The surface this nanobody covers lies on a RelE/ParE family toxin from Mammaliicoccus sciuri, part of a type II toxin-antitoxin system. It takes in the toxin's N-terminal segment, a neighbouring helix, some strand residues and the C-terminal end. All structures and binding changes here are computed from modelled interfaces, and none is measured.

Target sequence: MRVYIEIVNKDLEKIRKSNSSTRNSVFGHISYLEGAGTEVRRPKADKVEKDIWELRPKKYRILYTYINNEAYLLVVFKKSGNKIPTKELELARKRLETLK

Starting nanobody: QVQLVESGGGVVQAGGSLRLSCAASGSNSRFFRMAWYRQAPGNVRRLVAAIRAIGGSTNYEDSVRGRFTISRDNAENTVSLQMNSLKPEDTAIYYCNVYERRSVSSSPSDSWGQGTQVTVSS

Residues are numbered sequentially along each chain, without an antibody numbering scheme. At the start, the binder's CDR3 runs along target residues 2 to 6, CDR1 meets Arg2 and Glu70, and CDR2 lies against Ile67, Tyr72 and the C-terminus. Each round edits the running best, initially the starting nanobody, and is compared with it.

The first round makes the edit Phe32Asn in CDR1, where the phenyl ring only grazes target Leu99. The predicted effect is strongly negative, and the edit is dropped. The variant has no reliable bound pose. So light a contact hardly explains the loss, though the ring may support the loop in a way a small polar residue cannot.

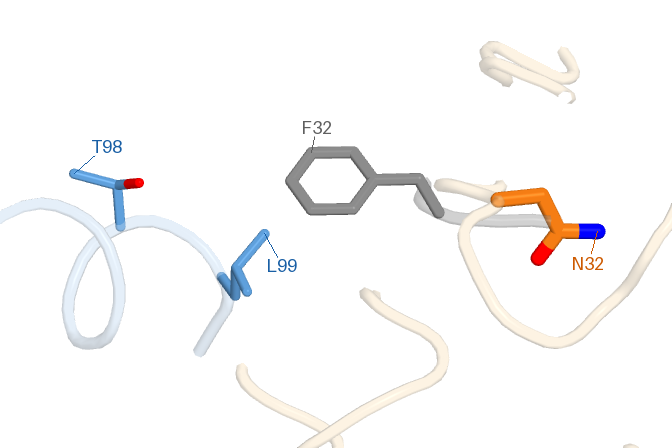
Phe32Asn near target Thr98 and Leu99, with the variant laid onto the earlier pose, the old side chain gray, the new one orange and target residues blue. The close-ups each come from a single predicted structure, whose polar contacts are dashed; only those that persist from model to model count as bonds in the text.

Next comes Arg102Gly in CDR3. The arginine pairs its backbone with target Ile5 and Glu6, rests against both and Asn9, and forms a salt bridge with Glu6. The edit is predicted to weaken binding, so arginine stays. No dependable pose emerges, plausibly because glycine both removes the side chain and loosens a backbone that has to line up with the target.

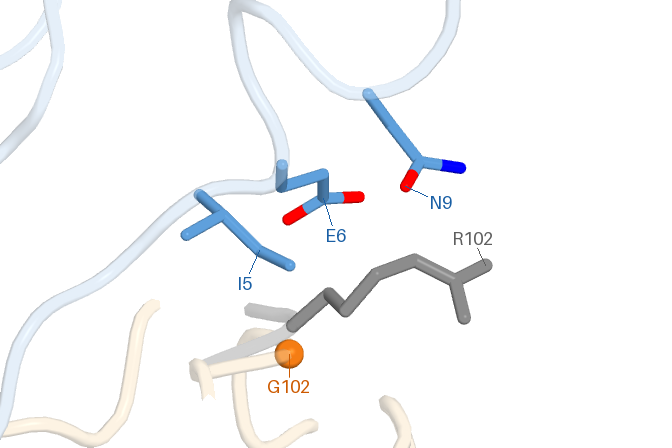
Arg102Gly beside target Ile5, Glu6 and Asn9.

Ser105Asp changes a CDR3 serine that brushes target Arg2 and Glu34. It is predicted to be highly deleterious and is discarded. The model cannot place this variant with confidence. One possible cause is repulsion between the new carboxylate and Glu34.

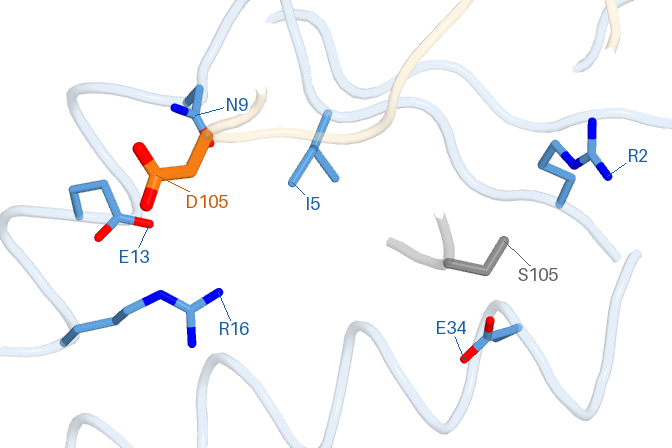
Ser105Asp, laid onto the earlier pose, with target residues including Arg2, Glu13 and Glu34.

One position earlier, Val104Leu lengthens a residue that pairs its backbone with target Val3 and touches Val3 and Glu34. This is predicted to strengthen binding, and the variant becomes the running best. Leucine keeps the backbone bond and reaches Ile30, Ser31 and Glu34 on the target's helix. In this design, the extra reach may help seat the loop.

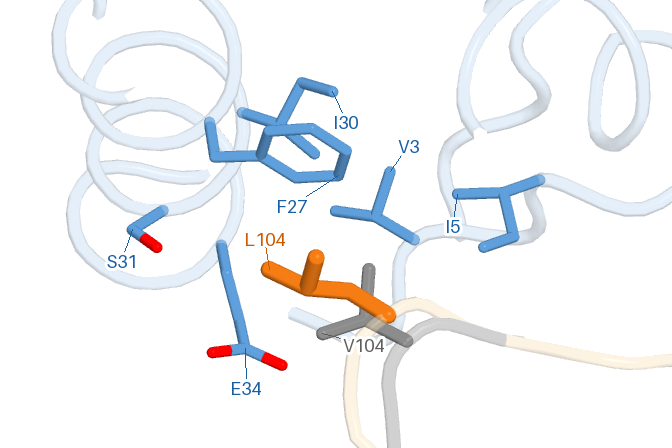
Val104Leu among target Val3, Ile5, Phe27, Ile30, Ser31 and Glu34.

The following round combines Arg101Met and Ser103Thr in CDR3. Arg101 lies against target Tyr4 and Glu6, and Ser103 against Arg2 and Tyr4. The predicted effect is positive, and both edits are carried forward.

Met101 keeps the old contacts and adds target Ile7 and Tyr72, Thr103 touches Val3 and Tyr4, and binder Leu104 now reaches Ile5 and Phe27. Meanwhile, binder Arg30 leaves target Asn68, Arg52 loses its hydrogen bond to target Thr98, and Glu100 loses its salt bridge with target Arg2. Methionine probably suits its largely nonpolar neighbours, and branched threonine favors an extended backbone, but neither edit can be credited alone.

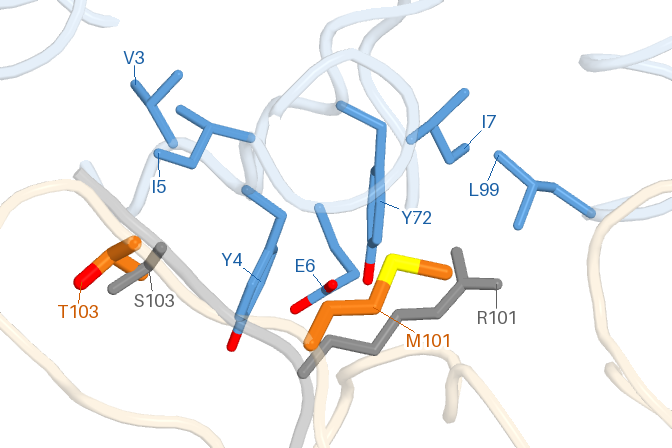
Arg101Met and Ser103Thr with target Val3 through Ile7, Tyr72 and Leu99.

Arg30Lys shortens a CDR1 side chain while keeping its charge. In the running best, Arg30 rests on target Tyr72 and Leu99, bonds to Tyr72 through its own backbone, and hydrogen-bonds to the backbone of Leu99. The edit is predicted to be deleterious and is set aside. Lysine makes only glancing contact with Arg2, Tyr4, Asn68 and Glu70. Charge alone seems insufficient, perhaps because the site needs arginine's reach and its flat, hydrogen-bonding guanidinium group.

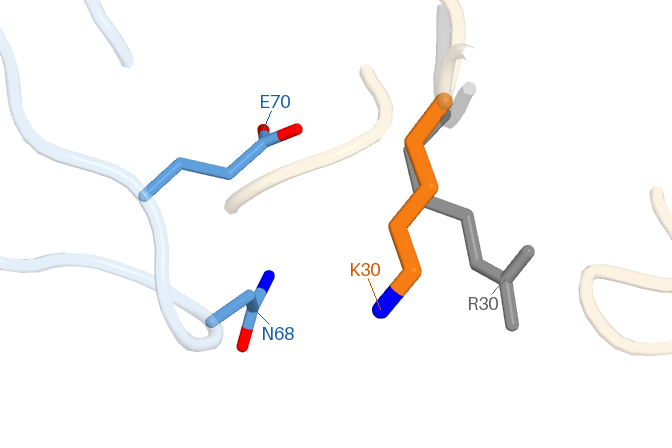
Arg30Lys near target Asn68 and Glu70, with the old binder laid onto the new pose.

Tyr99Arg alters a CDR3 residue that has no persistent contact with the target. It is predicted to be beneficial and joins the running best. The arginine makes no lasting contact either, so the contacts do not explain the gain. An effect on loop shape or overall charge is possible.

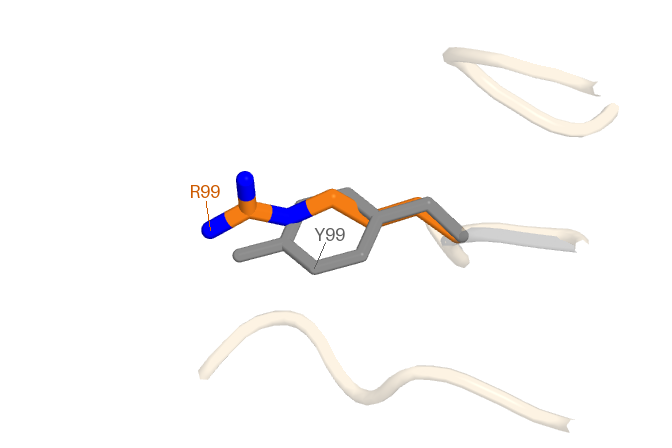
Tyr99Arg in the binder, with no target residue close enough to be drawn.

Arg30Val and Arg102Tyr are then tried together. Arg30 lies against target Ile67, Tyr72 and Leu99, with hydrogen bonds to the latter two, while Arg102 sits along Ile5, Glu6 and Asn9 and bridges to Glu6. The pair is predicted to weaken binding, and both arginines remain.

Val30 loses Ile67 and the bond to the Leu99 backbone. Tyr102 keeps its backbone bonds but gives up the salt bridge and the packing against Ile5 and Asn9. Binder Asn28 and Ser29 also let go of target Asn68 and Tyr4, respectively. Either edit, or both, could be responsible.

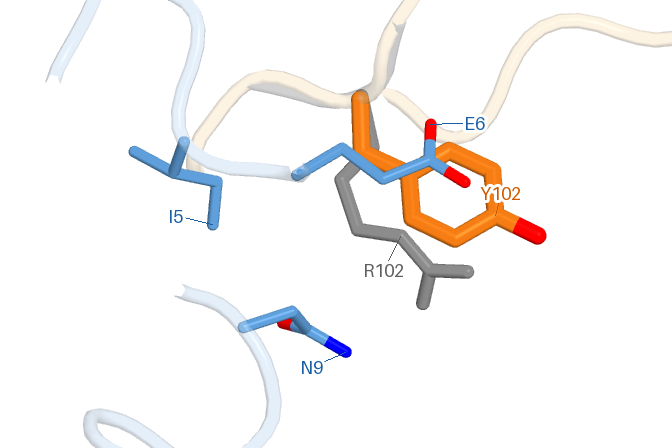
Arg102Tyr, one of the round's two edits, beside target Ile5, Glu6 and Asn9.

Phe32Trp enlarges the CDR1 ring, which by now rests against target Glu6. The predicted effect is positive, and tryptophan is kept. It holds the Glu6 contact and extends to Ile7, so the larger ring probably covers more nonpolar surface. A preference for aromatic bulk would also fit the earlier result with asparagine.

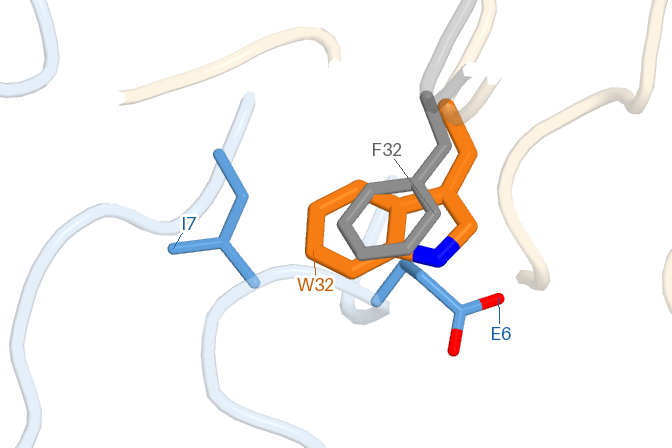
Phe32Trp against target Glu6 and Ile7.

The next round pairs Trp32Phe with Ile54Leu in CDR2. Trp32 touches target Glu6 and Ile7, and Ile54 touches Ile7 and Arg95. Together the edits are predicted to be deleterious, and neither is kept. Phe32 loses Ile7, whereas Leu54 keeps the same partners as isoleucine. A hydrogen bond to target Thr98 disappears at binder Gly55, and another appears at binder Arg72. The previous round suggests that losing tryptophan contributes, but leucine's own effect is unresolved.

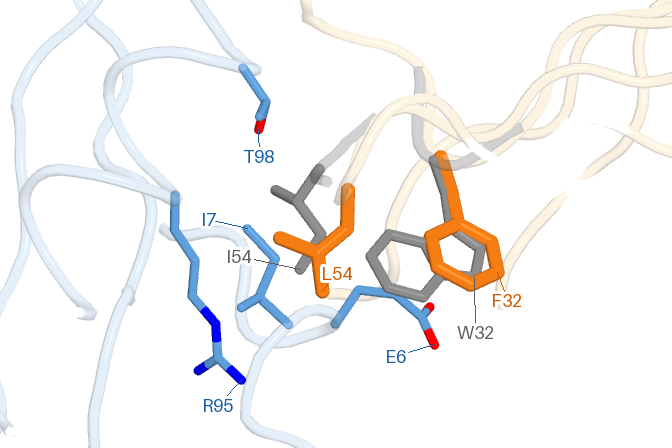
Trp32Phe and Ile54Leu with target Glu6, Ile7, Arg95 and Thr98.

Leu104Val restores the original residue where leucine now nestles against target Ile5, Phe27 and Ile30. This is predicted to be about neutral, and the running best keeps leucine. Valine touches only Ile5, yet losing the helix contacts costs little. Leucine's earlier advantage apparently depends on the surrounding residues, several of which have since changed.

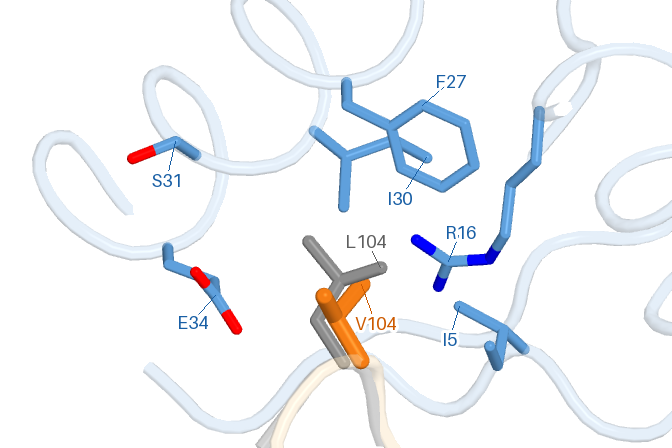
Leu104Val with target residues including Ile5, Phe27 and Ile30.

Arg102Gly is now tried in the current design, where the arginine still has its backbone bonds, its packing against target Ile5, Glu6 and Asn9, and its salt bridge. The predicted effect is strongly negative, and the edit is dropped. Glycine retains only the backbone pairing with Ile5.

Elsewhere, binder Asn28 leaves target Asn68 and Ser29 switches from target Tyr4 to Arg2. Binder Ile54 and Pro108 pick up target Lys100 and Glu6, respectively. These scattered changes suggest that a side chain at 102 helps position the whole nanobody.

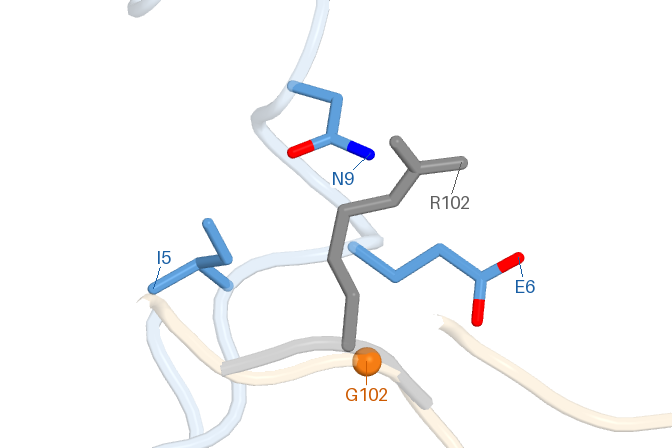
Arg102Gly in the current design, beside target Ile5, Glu6 and Asn9.

In CDR2, Gly55Pro replaces a glycine whose backbone hydrogen-bonds to target Thr98. Binding is predicted to be essentially unchanged, so glycine stays. Proline, which has no backbone NH to donate, only skims Thr98. Binder Ile54 gains contact with Thr98, while Leu104 loses target Ile5. The glycine's bond appears to be dispensable, or offset by the new packing.

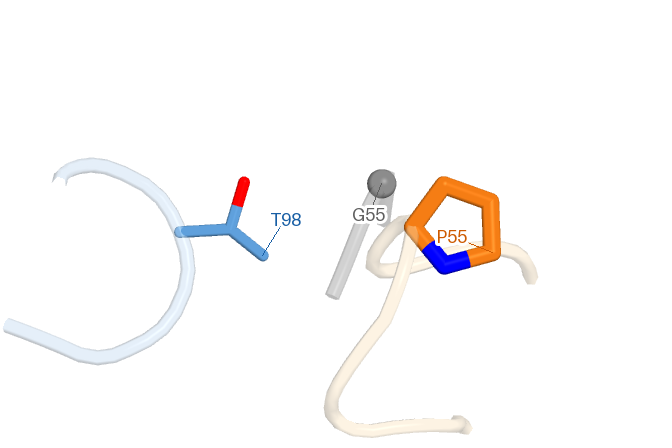
Gly55Pro next to target Thr98.

Arg30Phe puts a ring in place of the arginine that lies against target Tyr72 and Leu99 and hydrogen-bonds to both. It is predicted to weaken binding greatly and is discarded. Phenylalanine touches Ile67, Tyr72 and Leu99 but makes neither hydrogen bond. Binder Asn28 and Ser29 again lose target Asn68 and Tyr4, although Ile54 gains Thr98. Nonpolar packing seems unable to replace the polar anchoring of CDR1.

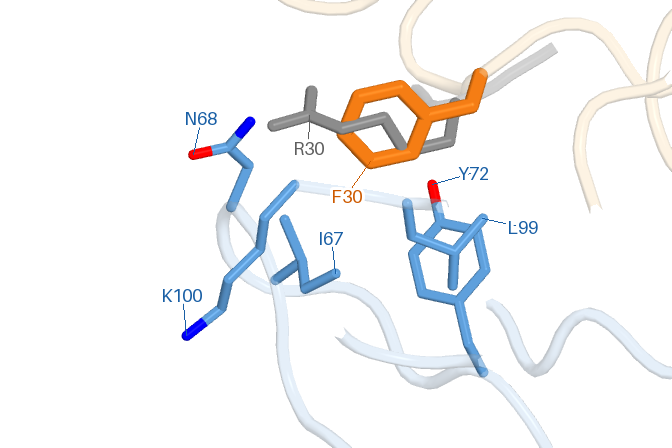
Arg30Phe among target Ile67, Asn68, Tyr72, Leu99 and Lys100.

Arg102Met removes the charge from the residue that lies along target Ile5, Glu6 and Asn9 and forms the salt bridge with Glu6. The edit is predicted to be roughly neutral, and arginine is retained. Methionine preserves the backbone bonds and all that packing, although the salt bridge goes and binder Ser29 loses its bonds to target Tyr4 and Glu70. Set beside glycine and tyrosine, this suggests that a long, flexible side chain matters more here than charge.

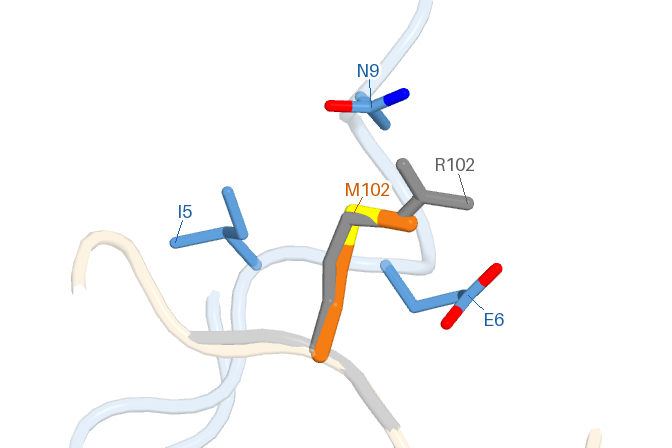
Arg102Met beside target Ile5, Glu6 and Asn9.

Leu104Gln introduces an amide where leucine contacts target Ile5, Phe27 and Ile30. The predicted effect is negligible, leaving the running best unchanged. Glutamine still touches Ile30 and hydrogen-bonds to Ser31 and Glu34. These bonds may make up for lost packing, though the valine result suggests that the position is simply tolerant by now.

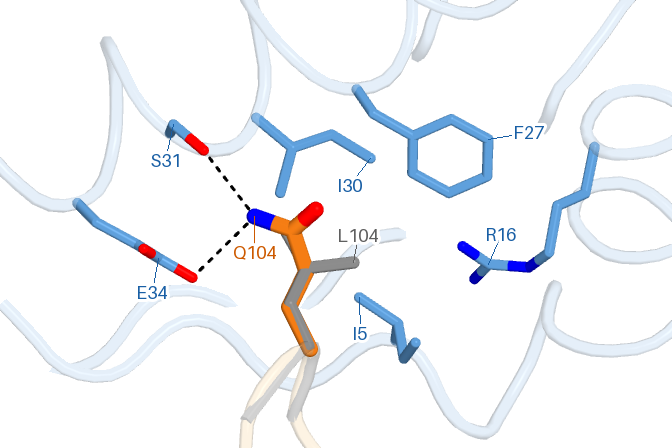
Leu104Gln with target residues including Ile30, Ser31 and Glu34.

Thr103Asn changes the CDR3 residue lying across target Arg2, Val3 and Tyr4. It is predicted to be deleterious, so threonine stays. Asparagine touches only Tyr4, and a new backbone pairing between binder Arg102 and target Glu6 does not compensate. Threonine's compact, branched shape probably fits this stretch better.

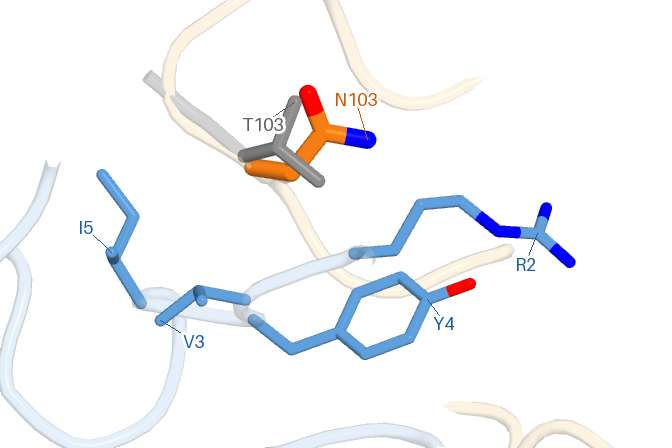
Thr103Asn along target Arg2, Val3, Tyr4 and Ile5.

The best design overall is the one reached with Phe32Trp, which also carries Tyr99Arg, Arg101Met, Ser103Thr and Val104Leu. It is predicted to bind far more strongly than the starting nanobody, and its interface is modelled with confidence.

Final nanobody: QVQLVESGGGVVQAGGSLRLSCAASGSNSRFWRMAWYRQAPGNVRRLVAAIRAIGGSTNYEDSVRGRFTISRDNAENTVSLQMNSLKPEDTAIYYCNVREMRTLSSSPSDSWGQGTQVTVSS

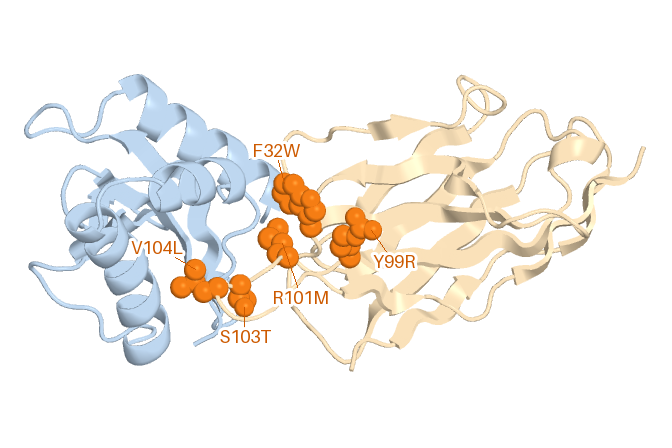
The final complex, with the target pale blue, the binder pale orange and the side chains that differ from the start shown as orange spheres.

Against this target, the predictions favor a CDR3 that follows the N-terminal segment with backbone hydrogen bonds and close packing. Binder position 102 needs a long, flexible side chain, arginine or methionine, along target Ile5, Glu6 and Asn9. Met101 and Thr103, favored as a pair, cover target Tyr4 and its neighbours. Position 104 faces the helix and accepts leucine, valine or glutamine in the later design.

In CDR1, the predictions favor arginine at 30, anchored to target Tyr72 and Leu99, and a large aromatic at 32, preferably tryptophan reaching Ile7. Binder Asn28, Ser29, Ile54 and the framework's Asn74 complete the modelled interface, though none is tested alone. Arginine is also favored at binder position 99, for reasons the contacts do not reveal. The substitutions to avoid, on these predictions, are lysine or phenylalanine at 30, asparagine at 32 or 103, glycine at 102 and aspartate at 105.